# Designing a minibinder against ALG13

The target is the UDP-N-acetylglucosamine transferase subunit ALG13.

Target sequence: MAGLSVFVTVGTTHFDALIRAVVDEGTLAALQHKGYSKVTLQIGHGKFTPPEGEHQGVALSCFRLKPSVAEDFAAADLVVSHAGAGSCLEALQAGKPLVAVVNNTLMNNHQIELAEELANSGYCFFCYPETLQETIGKLDLSQLKPYAPGQPRLLAEYLDDVIRVGS

Starting binder sequence: QNIDFQALLLLSKRVVRKIRRGEYDEELIQFLRDLIKDVIDEYYRSGMAEYASPDTRYAIELLTKFAEFLRRIIEEIRRARQ

Co-folded model of the target and the binder:
């Protein structure tokens, strides 16, 4: 099979725990077993720089920031992202399977609310750095619902009901 | 390439559920208000209003009203904390 690729992103933030979890020997072996042979990591402002080159049959490369990561999303067969709303939506809008990973060290967790709701609705997987290897090992993309951004009537009907007290 | 109405629906549902449970997360409510404002600003700035479907126009109208609804909720939260 042609080598599948993973795009790992922490956006413009820092999330060393995610980067360390991805490049852990067990996680790379799990990715390789699932057919992924290339991982590109956007590490943002992280302090941990992952190794590059081939590890466990997976080619690793990384960068901190780019003017645009749209091409990285488009090229990916799987996206593993910090659970920030923007990155998660970008992956889904590009039609990519998504594993959203929560950063437990953040004091303000409002950014993860959309990612958690996306997962509860069946649009992505949702985990922690400590459970990433297990999540990859159990990965079954057929469980995901296709993501459809536009249904303005559904939003309008919902908001109309919410705003109208006593309907 | 346009408005992600699904994301707005999911986040709005989550915020409203929290409000209905008495869980007043001011930062989350403000996050949703900012997202709604960005969406409305882009809708008008991009010229989308000239060719939008009736359903899209109605959704934008309701988002505008919903943002005001959320603003009033934030005011009530702040008064309760005084």

Every structure and binding effect here is computed, not measured.

## The first helix and the target's 147–152 loop

Problem: Binder F5 rests against target G150, Q151, P152 and L155, and binder L8 against L155 (residues numbered above 82 are always the target's). Say we introduce F5V and L8R. Should we expect gain, loss or no real change against the reference, the best design so far?

Solution: A large predicted loss. The variant cannot be placed reliably, so its contacts are unknown. Losing a ring and putting charge beside a leucine could both hurt.

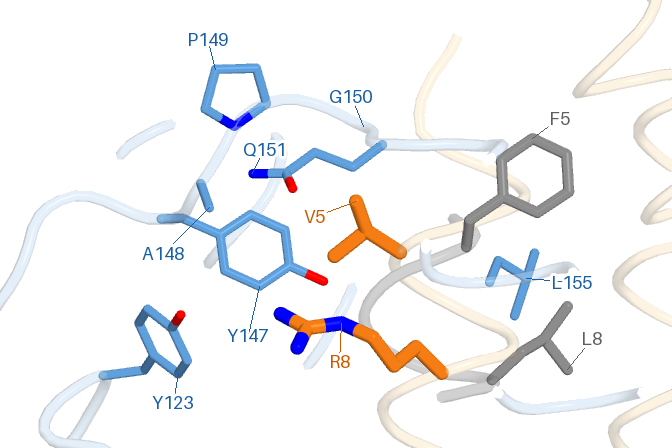
F5V and L8R near target P149 and L155, with old side chains gray, new ones orange and target residues blue. Throughout, dashed lines are the polar contacts of just the one model drawn; the discussion ignores those that don't recur across predictions.

Problem: Binder A7 touches L89, and its backbone hydrogen-bonds to Y147. Are F5M and A7L predicted to weaken or strengthen binding?

Solution: Weaken it greatly. L7 reaches L114 but loses that bond, while M5 loses G150, Q151 and the backbone bond F5 made with P149. The loop probably sits less snugly.

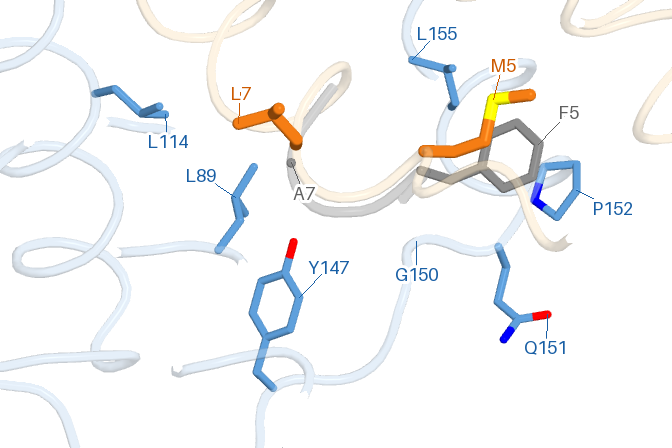
F5M and A7L with target L89, L114, P152 and L155.

Problem: Binder L11 touches L114, R20 grazes V162, and L63 meets L155 and L159. Do L11M, R20H and L63K cost us predicted binding?

Solution: Yes, a great deal. M11 adds E113, but neither H20 nor K63 holds a contact. Lysine likely suits the two target leucines poorly.

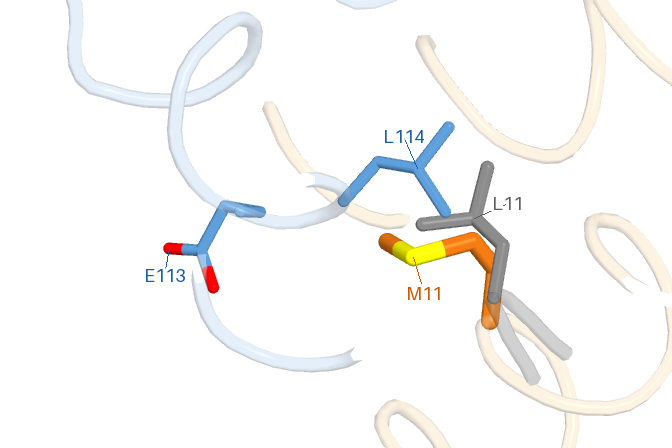
L11M with target E113 and L114.

Problem: Binder Q6 hydrogen-bonds to Y123 and lies against Y147 and P149. Would a design with F5Y and Q6G be expected to bind less well than the reference?

Solution: Yes, less well. Y5 keeps the ring's packing, but G6 only brushes the loop, and both backbone bonds to P149 vanish. Glycine, flexible and without a side chain, is the likelier cause.

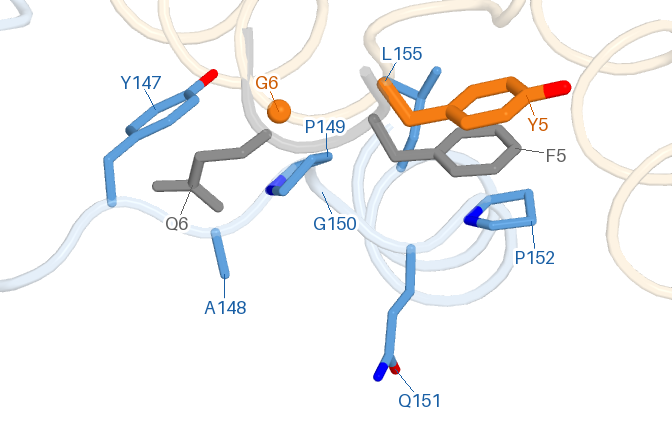
F5Y and Q6G along target Y147 to P152.

Problem: On the third helix, binder L62 touches A156, L159 and D160. Do Q6L and L62Q give better predicted affinity?

Solution: Yes, and this design becomes the reference. L6 packs against Y123, Y147 and P149 and adds a backbone bond to G150. Q62 keeps its neighbours and hydrogen-bonds to D160. Leucine suits rings and an amide suits aspartate, so either may contribute.

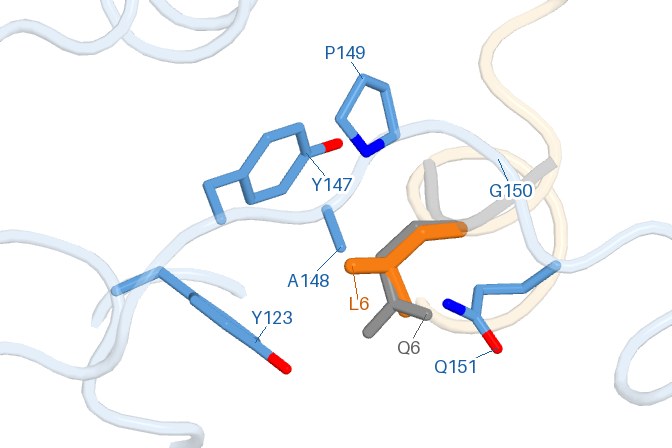
Q6L with target Y123, Y147 and P149.

## The target's helical surfaces

Problem: Binder Y58 touches A156, and A59 touches P152. Are Y58N and A59M predicted to strengthen or weaken binding?

Solution: Weaken it sharply. N58 scarcely reaches A156, and although M59 adds L155, Q62 loses its bond to D160. The lost ring or the long methionine may unsettle this helix.

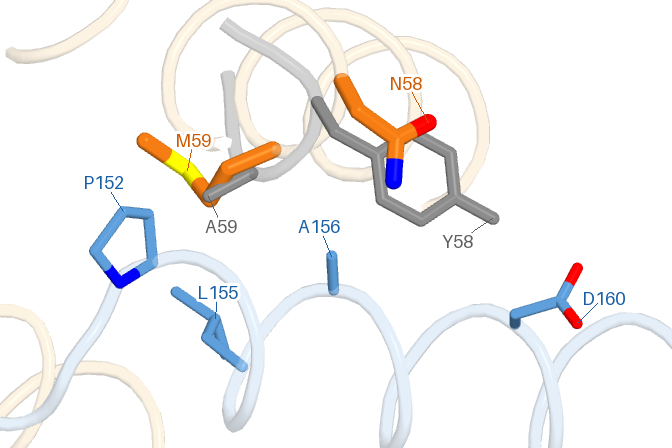
Y58N and A59M with target P152, L155, A156 and D160.

Problem: Binder R14 forms salt bridges with E113, E116 and E117, while F66 touches L159 and I163. Say we make R14M and F66Y. Predicted gain, loss or no real change?

Solution: Loss. M14 touches only E113, and Y66 only L159. Removing a positive charge from three glutamates is the likelier cost.

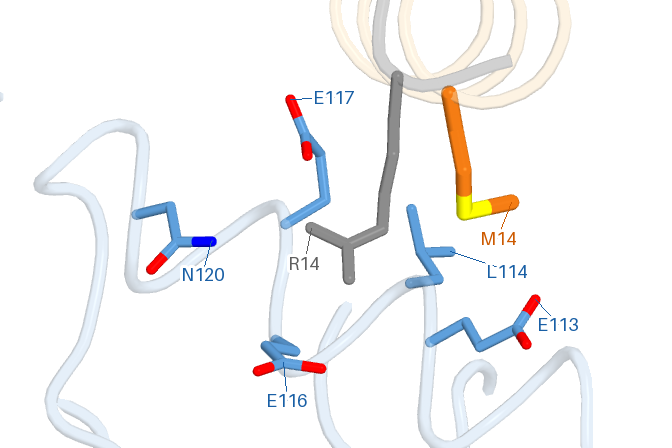
R14M with target E113, E116 and E117.

Problem: Binder E27 hydrogen-bonds to H110. Should E27V and F66V weaken or strengthen the modelled grip?

Solution: Weaken it. V27 touches H110 but cannot form that bond. V66 still meets L159 and I163, though it probably covers them less fully than a ring.

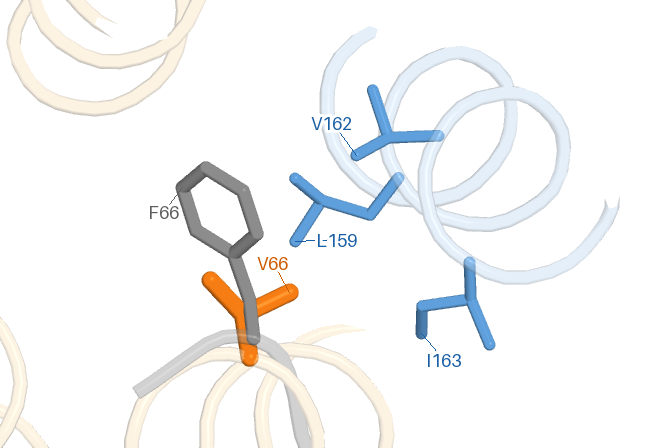
F66V with target L159, V162 and I163.

## Around P152 and the start of the binder

Problem: Binder F5 and A59 both lean on P152. Do F5W and A59V cost any predicted binding?

Solution: No, binding holds about level, and the reference stays. W5 keeps the P149 backbone bond and adds G150, while V59 adds L155 and A156. Both appear to fit, although other contacts slip, including binder L6 against P149.

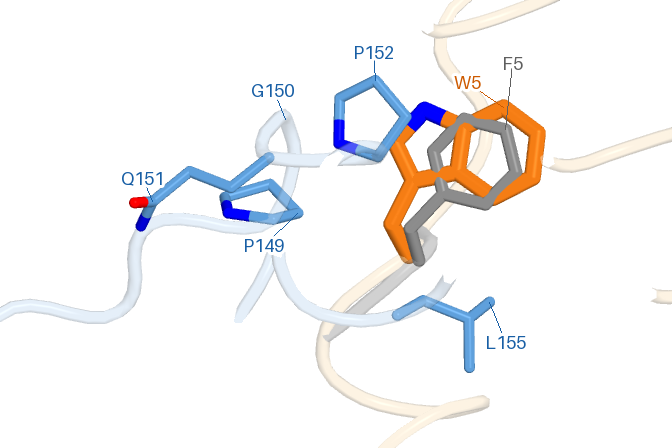
F5W with target P149 to P152 and L155.

Problem: Binder D4 hydrogen-bonds to Q93 and Y147, D55 forms a salt bridge with R153, and F66 meets L159 and I163. Would D4N, D55F and F66E be expected to bind less well?

Solution: Yes, far less well, with no trustworthy pose to inspect. Removing two well-paired charges and putting another against hydrophobic residues could each contribute.

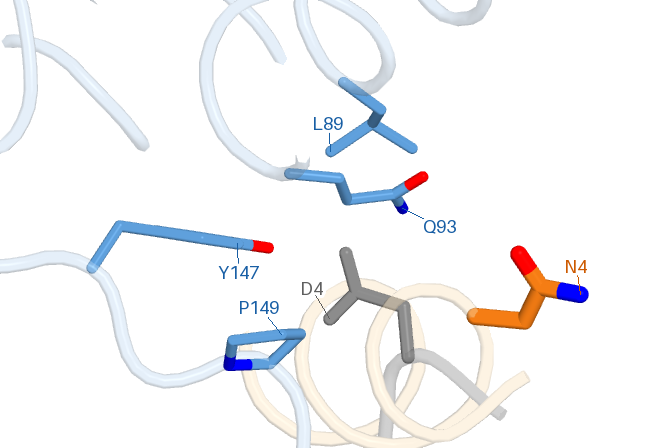
D4N, laid onto the reference's pose, with target Q93, Y147 and P149.

Problem: Binder D4 also packs against P149, and A59 touches only P152. Do D4A and A59L give better predicted affinity?

Solution: No, much poorer. L59 adds L155 and A156, but A4 makes no lasting contact, and binder F5 and L6 lose their backbone bonds to P149. D4 may anchor the loop, or L59 may crowd it.

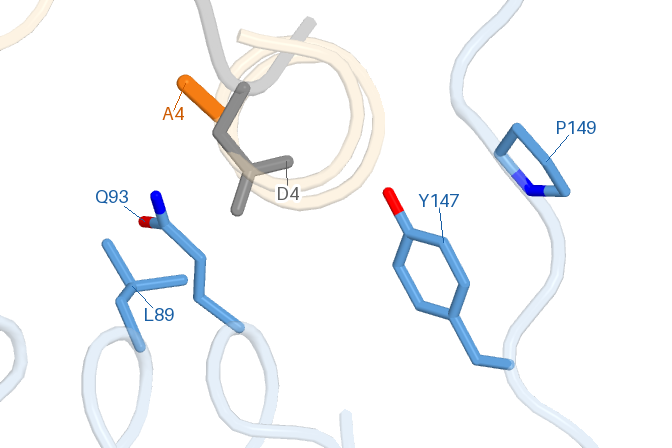
D4A with target Q93, Y147 and P149.

Problem: Binder L6 lies against Y123, Y147 and P149, L11 touches L114, and T56 grazes P152. Are L6D, L11M and T56Y predicted to strengthen or weaken binding?

Solution: Weaken it. D6 hydrogen-bonds to the Q151 backbone but gives up Y123 and P149. M11 adds E113, and Y56 remains marginal. Aspartate is probably a poor partner for those rings.

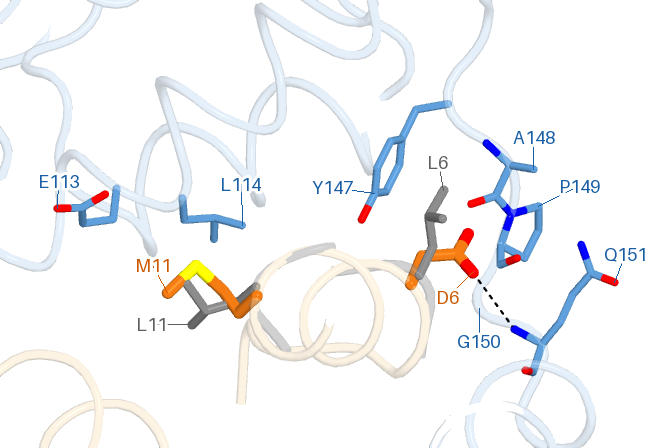
L6D and L11M with target E113, L114, Y147 and Q151.

Problem: In the reference, binder F5 touches Q151, P152 and L155, F31 touches A85 and Q111, and T56 grazes P152. Say we introduce F5Y, F31Y and T56E. Predicted gain, loss or no real change?

Solution: Gain, and all three carry into the new reference. Y5 preserves its contacts, Y31 moves to H110, and E56 packs against P152. Those last two contacts may help, but no substitution is tested alone.

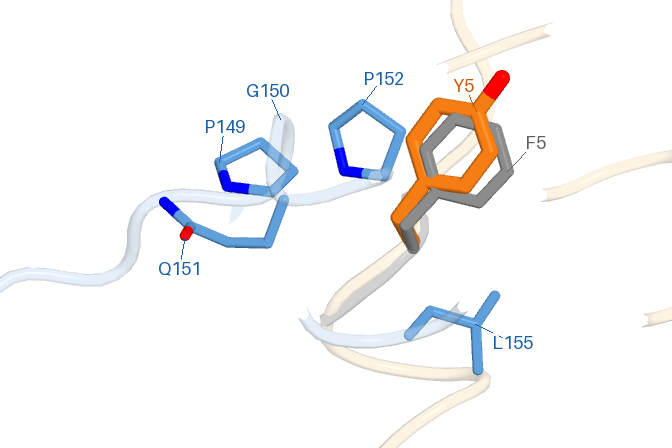
F5Y with target P149, Q151, P152 and L155.

## The hydrophobic patch and its neighbours

Problem: Binder L9 touches L155 and Y158, L28 touches H110 and E113, and L63 meets L155 and L159. Should L9I, L28H and L63M weaken or strengthen the modelled grip?

Solution: Weaken it greatly. I9 trades Y158 for L154, H28 hydrogen-bonds to E113, and M63 keeps both partners. Losing Y158 may matter, but the contacts do not explain so large a drop.

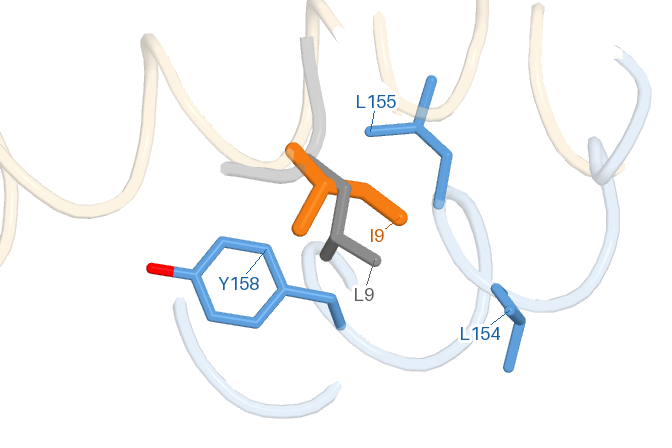
L9I with target L154, L155 and Y158.

Problem: Binder L6 lies against Y123 and Y147 to P149, E56 touches P152, and Q62 meets A156, L159 and D160. Do L6A, E56P and Q62I cost predicted binding?

Solution: Yes, heavily. A6 loses Y123 and A148, P56 leaves the target, and I62 gains P152 but loses L159 and D160. Alanine is probably too short, and proline may distort the helix.

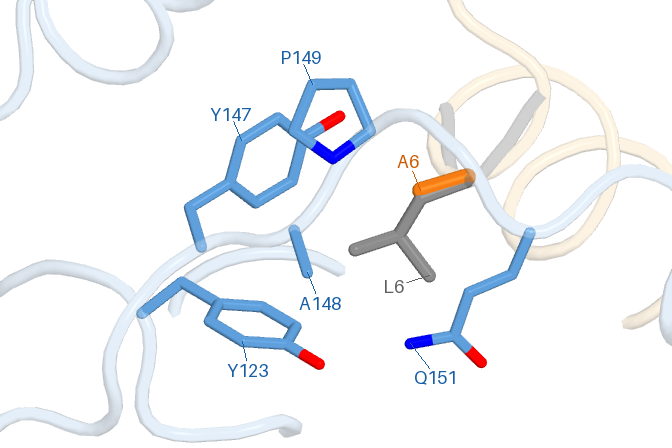
L6A with target Y123, Y147 and P149.

Problem: Binder A7 touches L89, L9 touches L155 and Y158, and Y31 touches H110. Would A7R, L9V and Y31I be expected to bind less well?

Solution: Yes, less well. R7 keeps L89 and restores the backbone bond to Y147, and I31 keeps H110. V9, like I9, trades Y158 for L154, suggesting that branching next to the backbone fits poorly here.

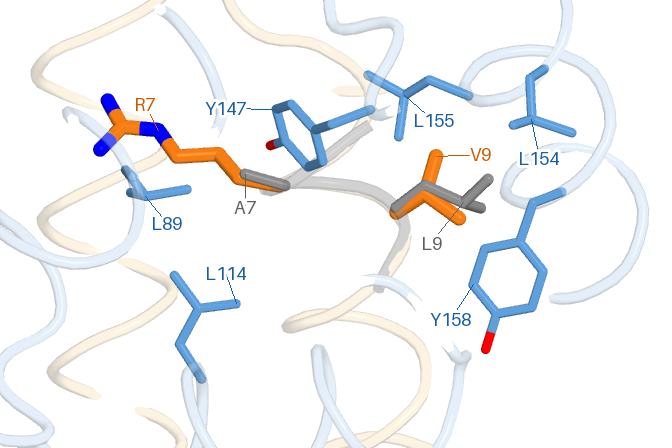
A7R and L9V with target L89, Y147, L154 and Y158.

Problem: Binder E27 now only brushes H110, and F69 touches V162. Do E27G and F69M give better predicted affinity?

Solution: No, about equal, so the reference stays. G27 remains marginal, and M69 keeps V162 while adding I163. E27 apparently had little left to lose, and methionine preserves a hydrophobic contact.

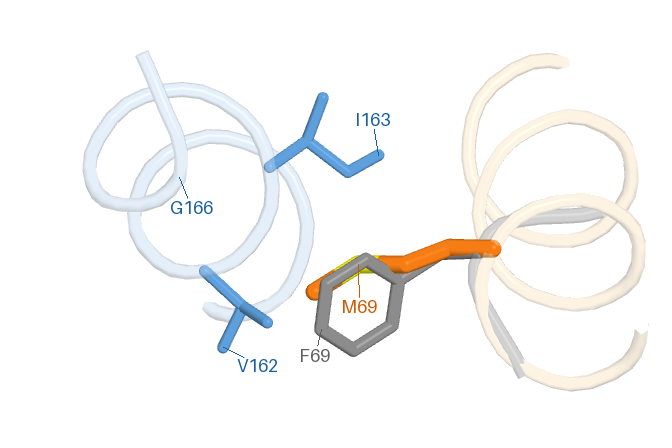
F69M with target V162 and I163.

Problem: Binder L6 lies against Y123 and the loop, A7 touches L89, and K18 forms a salt bridge with E113. Are L6W, A7L and K18Y predicted to strengthen or weaken binding?

Solution: Weaken it greatly. L7 keeps L89, Y18 replaces the salt bridge with a hydrogen bond, and both Y5 and W6 lose their backbone bonds to P149. The added bulk may push the loop away.

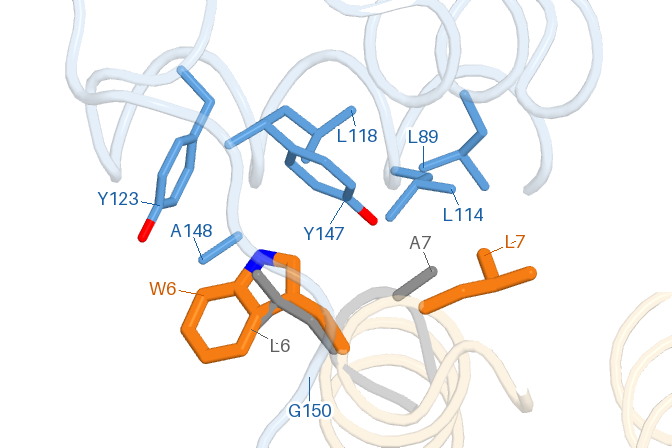
L6W and A7L with target L89, Y123 and Y147.

## What the target wants

The best design carries F5Y, Q6L, F31Y, T56E and L62Q. It is predicted to bind better than the starting binder, with a confidently modelled interface.

Final binder sequence: QNIDYLALLLLSKRVVRKIRRGEYDEELIQYLRDLIKDVIDEYYRSGMAEYASPDERYAIEQLTKFAEFLRRIIEEIRRARQ

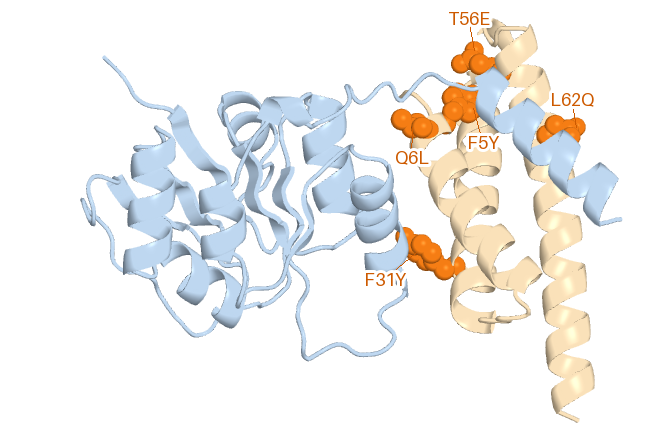
The final complex, with the target pale blue, the binder pale orange and side chains that differ from the start as orange spheres.

Substitutions always came in groups, so preferences at single positions are inferences. Along the target's 147–152 loop, the predictions favor aspartate at binder position 4, an aromatic ring at 5, leucine at 6 and a small residue at 7, with the backbone bonds to P149 intact.

Against target L155, Y158 and L159, they favor leucines at binder 8, 9 and 63 and phenylalanine at 66. Nearby, alanine or valine fits 59, and tyrosine at 58 and glutamine at 62 suit D160. Binder R14, R17 and K18 complement the target's glutamates, D55 pairs with R153, and Y31 and E56 pack against H110 and P152.

The predictions argue against putting charge on the hydrophobic patch, removing paired charges, shrinking or enlarging residue 6, branching next to the backbone at 9, and placing long side chains at 7 or 59.